# Minibinder design against an Rrf2 family transcriptional regulator

The target was an Rrf2 family transcriptional regulator from a Deltaproteobacteria bacterium, possibly a single domain of it.

Target sequence: MNIRQGGDMSRPHGAQPMLLTQTAEYALRAMAVLAARWSTGRVTSSQLARDANIPSHYVSKVMRRLVVAGLVDARRGHHGGFRLARAPEEITFMQVLDAVDFQSHEKHCAFGLGACDPDNPCILHPAYSALQDCFFAWAESTTLVSAREQGVDVLPAR

Starting binder: DDDDDEDEELAAIAARLAEAFRRLRRLLEEERRRRRGNGRIEGMLERLKRFYRFVMRFMNRSVLQ

Predicted complex (target, then binder):
Amino acid sequence: MNIRQGGDMSRPHGAQPMLLTQTAEYALRAMAVLAARWSTGRVTSSQLARDANIPSHYVSKVMRRLVVAGLVDARRGHHGGFRLARAPEEITFMQVLDAVDFQSHEKHCAFGLGACDPDNPCILHPAYSALQDCFFAWAESTTLVSAREQGVDVLPAR
Amino acid sequence: DDDDDEDEELAAIAARLAEAFRRLRRLLEEERRRRRGNGRIEGMLERLKRFYRFVMRFMNRSVLQ
């Protein structure tokens, strides 16, 4: 019944102010898989693509950002793969979002009703801003423990 | 003790997030009615709903409204 969702997912998003970018969403999915697998060992790129439902061509780019940010430990070689660099309770959702520079471009009017500024905000700006503030407050206060408790089945099947 | 305080704070944050989501959704639905046939508003409403469902999967416990 959700045929129209597929159409929108195939289009480039451009520079829209997004509540959650594709890269940020993939990063959160990847980190959730690693959190769920914290006690079982490293996760290969192909396992991550399957378990997190991330297109294979995106996995290396996303994981590189997470490694550079110090959130993921990568090991090369035959038995290599990815794992969290520290325990899930030591990593917040905000740290994951920061690793992919999500916050740096989210201050624009998302609705295309015109430029928003302090003197002429659009009618939706206060509510959008409040939602962003609440989301970031949650992200700062919430660790990957919640993702581990829910397992990989929490992730959307897209 | 410390866990209880953290749980209350997280629940309060989740409640504010849910309220902010509902308020923005309502405003978008009103704008959709004012601008009949505007595909951009429809698209934003769908993205908002998708975002909220995604975040709620990480919060799917007693903190939900």
């Amino acid at each position: 019944m959700n045929i129209r969702q597929g159409g929108d997912m195939s289009r480039p998003h451009g520079a829209q102010p997004m509540l959650l970018t594709q890269t940020a969403e993939y990063a959160l999915r990847a980190m959730a898989v690693l959190a769920a697998r914290w006690s079982t060992g490293r996760v290969t790129s192909s396992q991550l693509a399957r378990d997190a439902n991330i297109p294979s061509h995106y996995v290396s780019k996303v994981m590189r950002r997470l490694v550079v940010a110090g959130l993921v430990d990568a090991r090369r070689g035959h038995h290599g793969g990815f794992r969290l660099a520290r325990a899930p309770e030591e990593i917040t959702f905000m740290q994951v979002l920061d690793a992919v520079d999500f916050q740096s471009h989210e201050k624009h009017c998302a609705f295309g009703l015109g430029a928003c500024d302090p003197d002429n905000p659009c009618i939706l700006h206060p509510a959008y801003s409040a939602l962003q503030d609440c989301f970031f407050a949650w992200a700062e206060s919430t660790t990957l423990v919640s993702a581990r408790e829910q397992g990989v089945d929490v992730l959307p099947a897209r | 003790d410390d866990d209880d305080d953290e749980d209350e704070e997280l629940a309060a944050i989740a409640a504010r997030l849910a309220e902010a989501f509902r308020r923005l959704r309502r405003l978008l639905e009103e704008e959709r009615r004012r601008r009949r046939g505007n595909g951009r508003i429809e698209g934003m409403l769908e993205r908002l709903k998708r975002f909220y469902r995604f975040v709620m999967r990480f919060m799917n416990r007693s903190v939900l409204q």

All structures and binding outcomes here were predicted by computer, not measured.

## Step 1: N38S

N38S left predicted binding about the same. Neither asparagine nor serine at this binder loop position held a steady contact with the target. The starting design remained the parent.

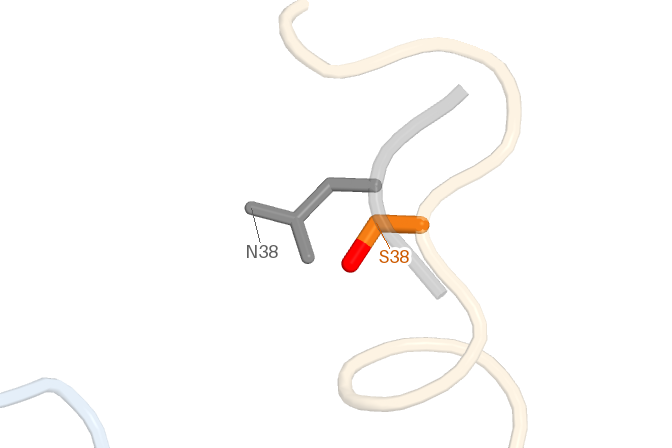
N38S, with no target residue near enough to draw; close-ups show the old side chain in gray, the new in orange and target residues in blue. The close-ups each come from a single predicted structure, whose polar contacts are dashed; the text counts only contacts that most of the models share.

## Step 2: L24F and V55L

With L24F and V55L, the design was expected to be a stronger binder, and it became the parent. In binder helix 1, Leu24 had rested on the target's Phe111, Ala127 and Tyr128. Phe24 traded Phe111 for Leu124 and Leu131. In helix 2, Leu55 kept valine's contacts with target Phe135 and Trp138. Larger side chains may have filled this hydrophobic surface better, though neither mutation could be credited alone.

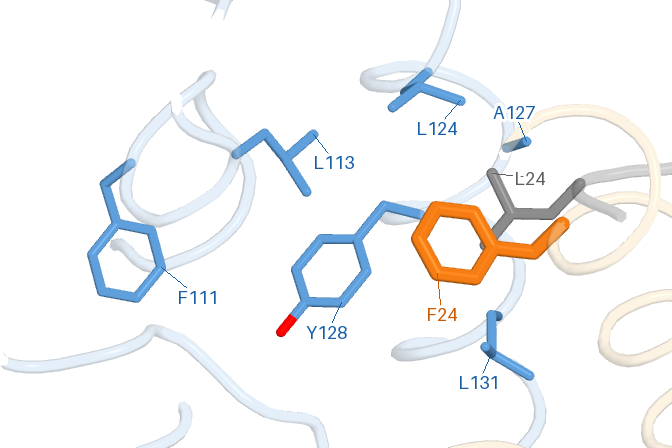
L24F with target Phe111, Leu113, Leu124, Ala127, Tyr128 and Leu131.

## Step 3: R40Q and F58E

R40Q and F58E gave what was expected to be a weaker binder, and were dropped. Position 40 in helix 2 only grazed the target before and after. Phe58, late in that helix, had nestled among target Ala32, Phe93, Trp138, Ser146 and Ala147. Glu58 lay against Arg29 instead, and the binder shifted. Losing an aromatic ring from a largely nonpolar pocket was the likelier cause.

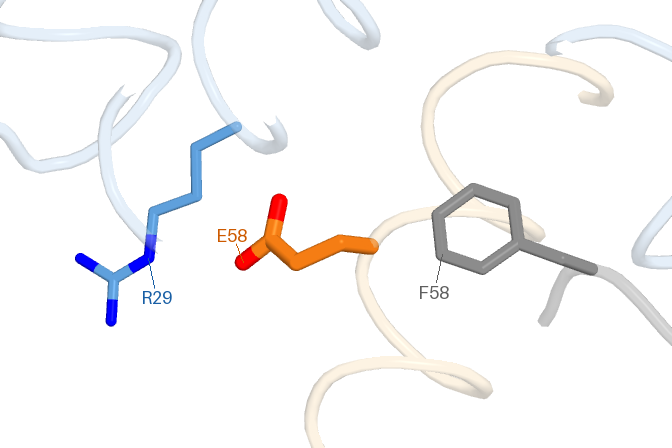
F58E with target Arg29, the old binder laid onto the new pose.

## Step 4: F51D

F51D was expected to make a stronger binder and was carried forward. Phe51, in helix 2, had leaned on target Leu19, Leu20 and Phe135. Asp51 instead hydrogen-bonded to the backbone of Leu19, despite the like charge of target Glu25 nearby. Binder Arg40 also gained a hydrogen bond to the Phe111 backbone, and binder Leu48 reached Met18. Loops often expose backbone groups, so a short hydrogen-bond acceptor may have suited this one better than a bulky ring.

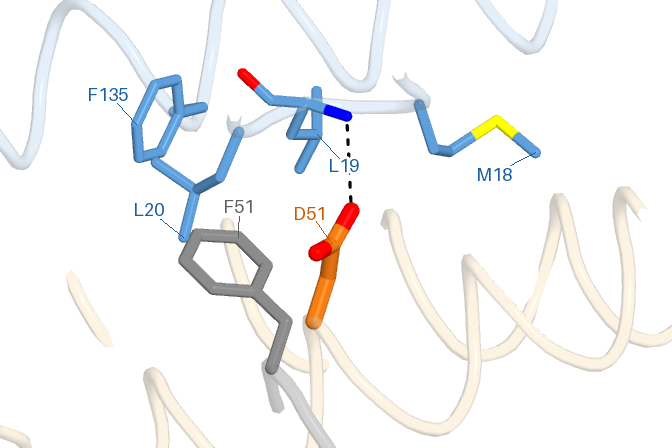
F51D with target Met18, Leu19, Leu20 and Phe135.

## Step 5: R40K and R57K

The pair R40K and R57K made little predicted difference, so the parent stayed. Lys40 gave up the hydrogen bond to target Phe111 and lay against Gly114. In helix 2, Arg57 had bonded to the backbone of target Leu155 and touched Pro156 and Ala157, whereas Lys57 met Asp153. Neither arginine's hydrogen bond appeared essential.

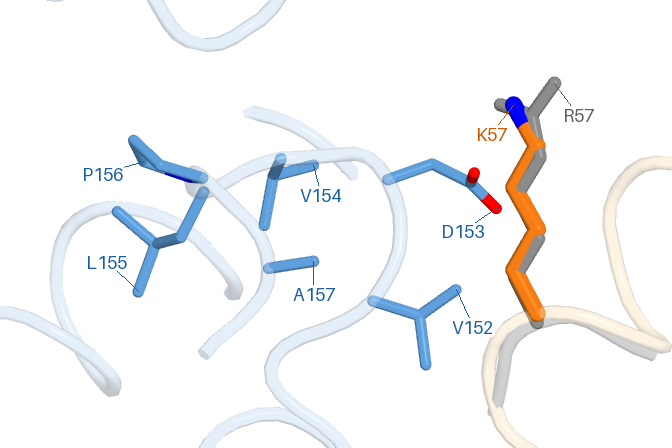
R57K with target Val152 through Ala157.

## Step 6: L28T and F54Q

After L28T and F54Q, the design was expected to be a far weaker binder and was discarded. Binder Leu28, in helix 1, had covered target Leu124. Phe54, in helix 2, had spanned target Leu20, Glu25, Leu28 and Arg29. The variant could not be placed reliably on the target, perhaps because both helices lost hydrophobic contacts at once.

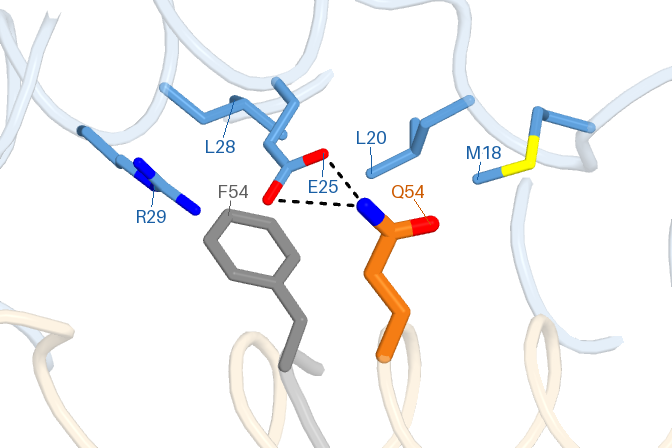
F54Q with target Met18, Leu20, Glu25, Leu28 and Arg29.

## Step 7: I13L

I13L was expected to bind about as well as the parent and was not kept. In helix 1, Leu13 retained isoleucine's contact with target Trp138 and added Ala137. Either aliphatic shape seemed to fit.

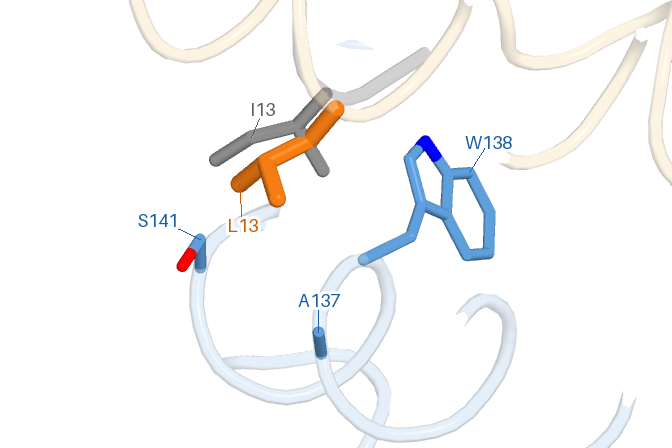
I13L with target Ala137, Trp138 and Ser141.

## Step 8: R40S and M59L

Combining R40S and M59L produced a design expected to be a weaker binder, so the parent stood. Ser40 lost the hydrogen bond to target Phe111 and only brushed it. Just past helix 2, Leu59 sat on target Trp138 as methionine had. Binder Arg57 also lost its bond to Leu155. Both bonds had vanished harmlessly in step 5, so serine's short reach or leucine's branched shape may have mattered more.

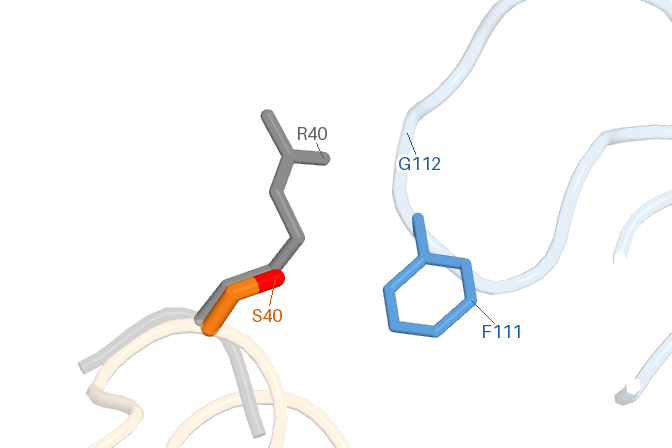
R40S with target Phe111 and Gly112.

## Step 9: F24L and R47L

F24L with R47L brought no real change in predicted binding, and neither was retained. Leu24 regained target Phe111 but let go of Met18 and Leu131. In helix 2, Arg47 had hydrogen-bonded to the backbone of target Gln16, while Leu47 merely skimmed that loop. Unless the effects cancelled, neither Phe24 nor Arg47 was crucial.

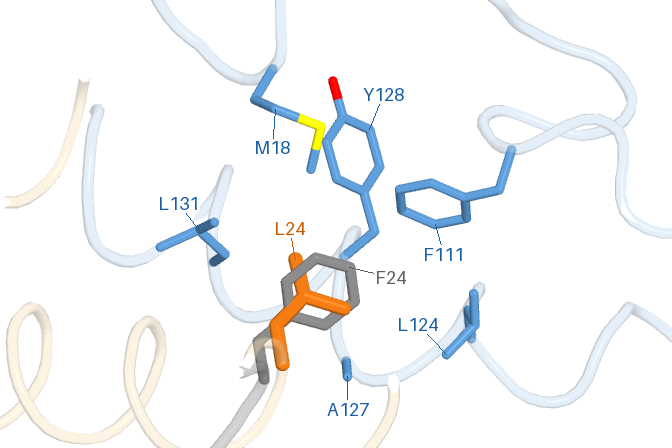
F24L with target Met18, Phe111, Leu124, Ala127, Tyr128 and Leu131.

## Step 10: A20I and M44Q

The design carrying A20I and M44Q was expected to be a much weaker binder and was set aside. Binder Ala20, in helix 1, had fitted against target Leu131 and Cys134, and Met44, in helix 2, against Met18 and Phe111. No dependable binding arrangement emerged. Isoleucine may have crowded a tight spot, glutamine may have been too polar for its neighbors, or both.

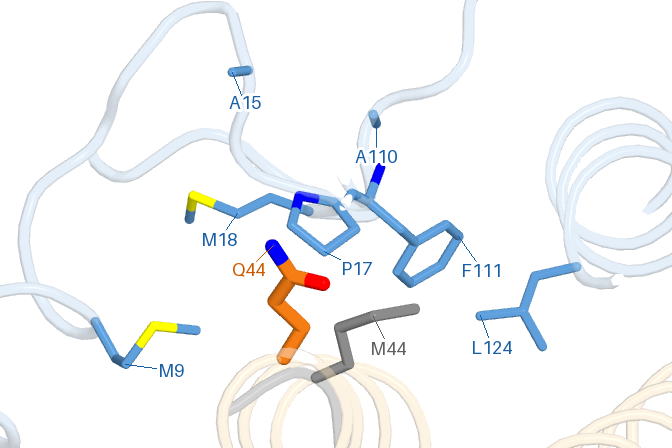
M44Q with target Met9, Ala15, Pro17, Met18, Ala110, Phe111 and Leu124.

## Step 11: R47S and R57L

R47S and R57L together were expected to yield a stronger binder, which became the parent. Ser47 hydrogen-bonded to the backbone of target Met18, replacing arginine's bond to Gln16. Leu57 stayed on target Pro156 without the bond to Leu155. A short polar group beside the loop backbone and a nonpolar one on the proline were both plausible gains, but they were not tested separately.

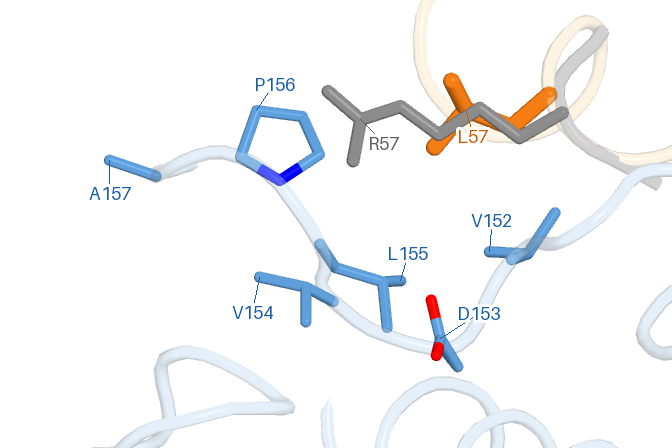
R57L with target Val152 through Ala157.

## Step 12: R16E and N60P

With R16E and N60P, expected binding held level and the parent was unchanged. Binder position 16, in helix 1, only grazed target Cys134 with either charge. Position 60, in the tail, stayed just as marginal to target Gln150.

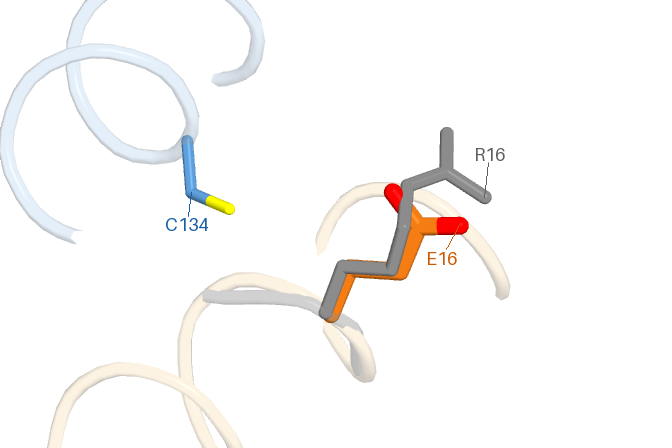
R16E with target Cys134.

## Step 13: R35F and N38S

R35F and N38S were predicted to be neutral and were not adopted. Both lay in the loop between the binder's helices, and neither position engaged the target steadily before or after.

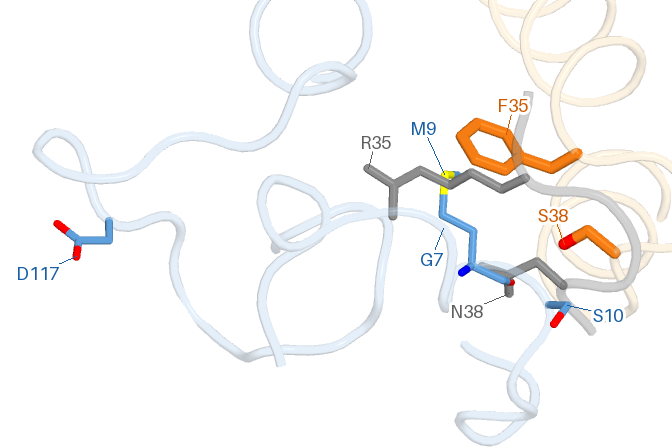
R35F and N38S with target Gly7, Met9, Ser10 and Asp117.

## Step 14: F54N

F54N was expected to give a weaker binder and was rejected. Asn54 hydrogen-bonded to target Glu25 and Arg29, and binder Arg50 gained a salt bridge to Glu25. However, the ring's contacts with target Leu20, Leu28 and Leu155 disappeared, as did the bond from binder Ser47 to Met18. The new polar contacts apparently could not replace that packing, consistent with step 6.

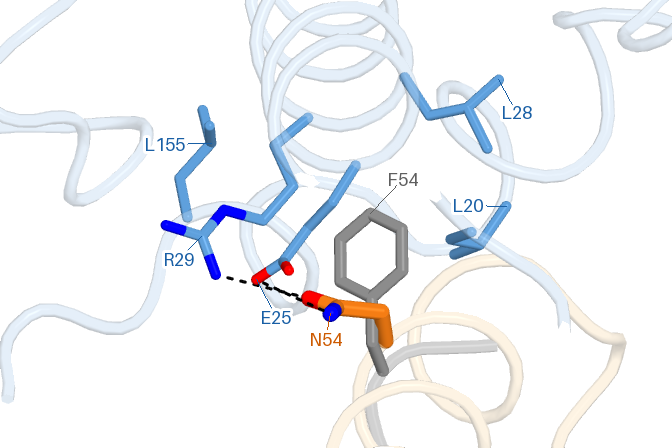
F54N with target Leu20, Glu25, Leu28, Arg29 and Leu155.

## Step 15: R35F

On its own, R35F left the prediction essentially unchanged and was not kept. The binder's loop residue again found no lasting partner on the target.

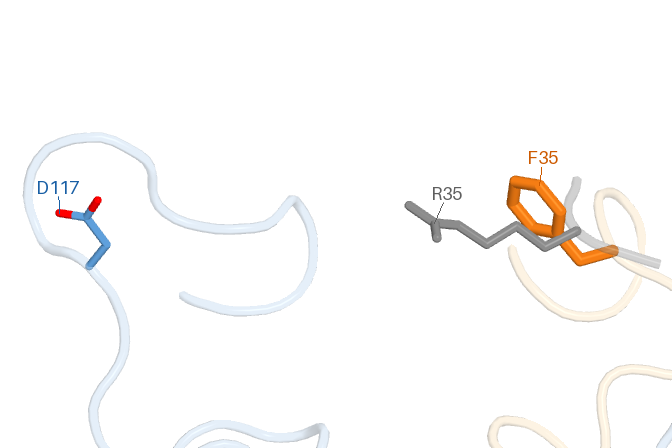
R35F with target Asp117.

## Step 16: R50G

R50G was expected to bind much like the parent, which was retained. Arg50, in helix 2, had lain against the like-charged target Arg158. Gly50 hardly touched it, and Arg158 instead formed a salt bridge with binder Asp51 and a hydrogen bond with the Ser47 backbone. Glycine's poor helix propensity may have offset these gains.

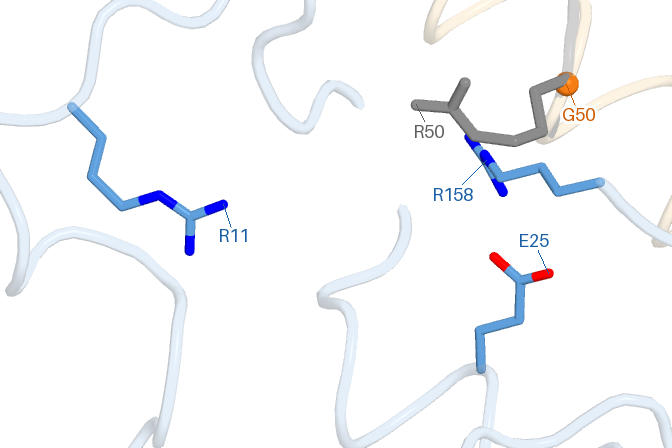
R50G with target Arg11, Glu25 and Arg158.

## Best design

The best design came from step 11 and carried L24F, R47S, F51D, V55L and R57L. It was expected to be a far stronger binder than the starting design, with a confidently modelled interface.

Final binder: DDDDDEDEELAAIAARLAEAFRRFRRLLEEERRRRRGNGRIEGMLESLKRDYRFLMLFMNRSVLQ

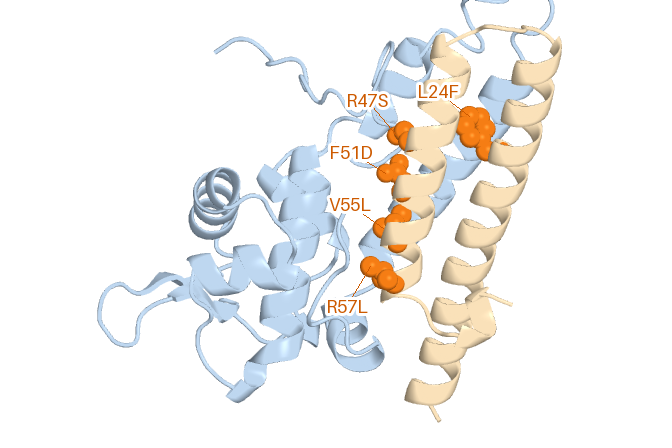
The final complex, with the target in pale blue, the binder in pale orange and side chains that differ from the start as orange spheres.

## What the predictions favored

The predictions favored a broad hydrophobic face. Binder Ile13, Leu17, Ala20, Phe21, Phe24, Leu27 and Leu28 covered the target's helical surface from Leu124 to Trp138. Binder Leu55 and Met59 also met Trp138, and Met44 lay on target Met18 and Phe111. Leucine was tolerated at 13 and apparently at 24.

Phenylalanine was preferred at binder position 54, beside target Leu20 and Leu28, and probably at 58, beside Phe93 and Trp138. Short polar side chains suited the backbone of target Met18 and Leu19: Asp51 helped alone, and Ser47 helped in combination with Leu57. Binder positions 16, 35, 38, 50 and 60 were indifferent to the changes tried.

The predictions argued against a polar residue at 54, even one making new hydrogen bonds. On evidence from paired mutations only, they also disfavored charge at 58, bulk at 20, polarity at 28 or 44, and Ser40 together with Leu59.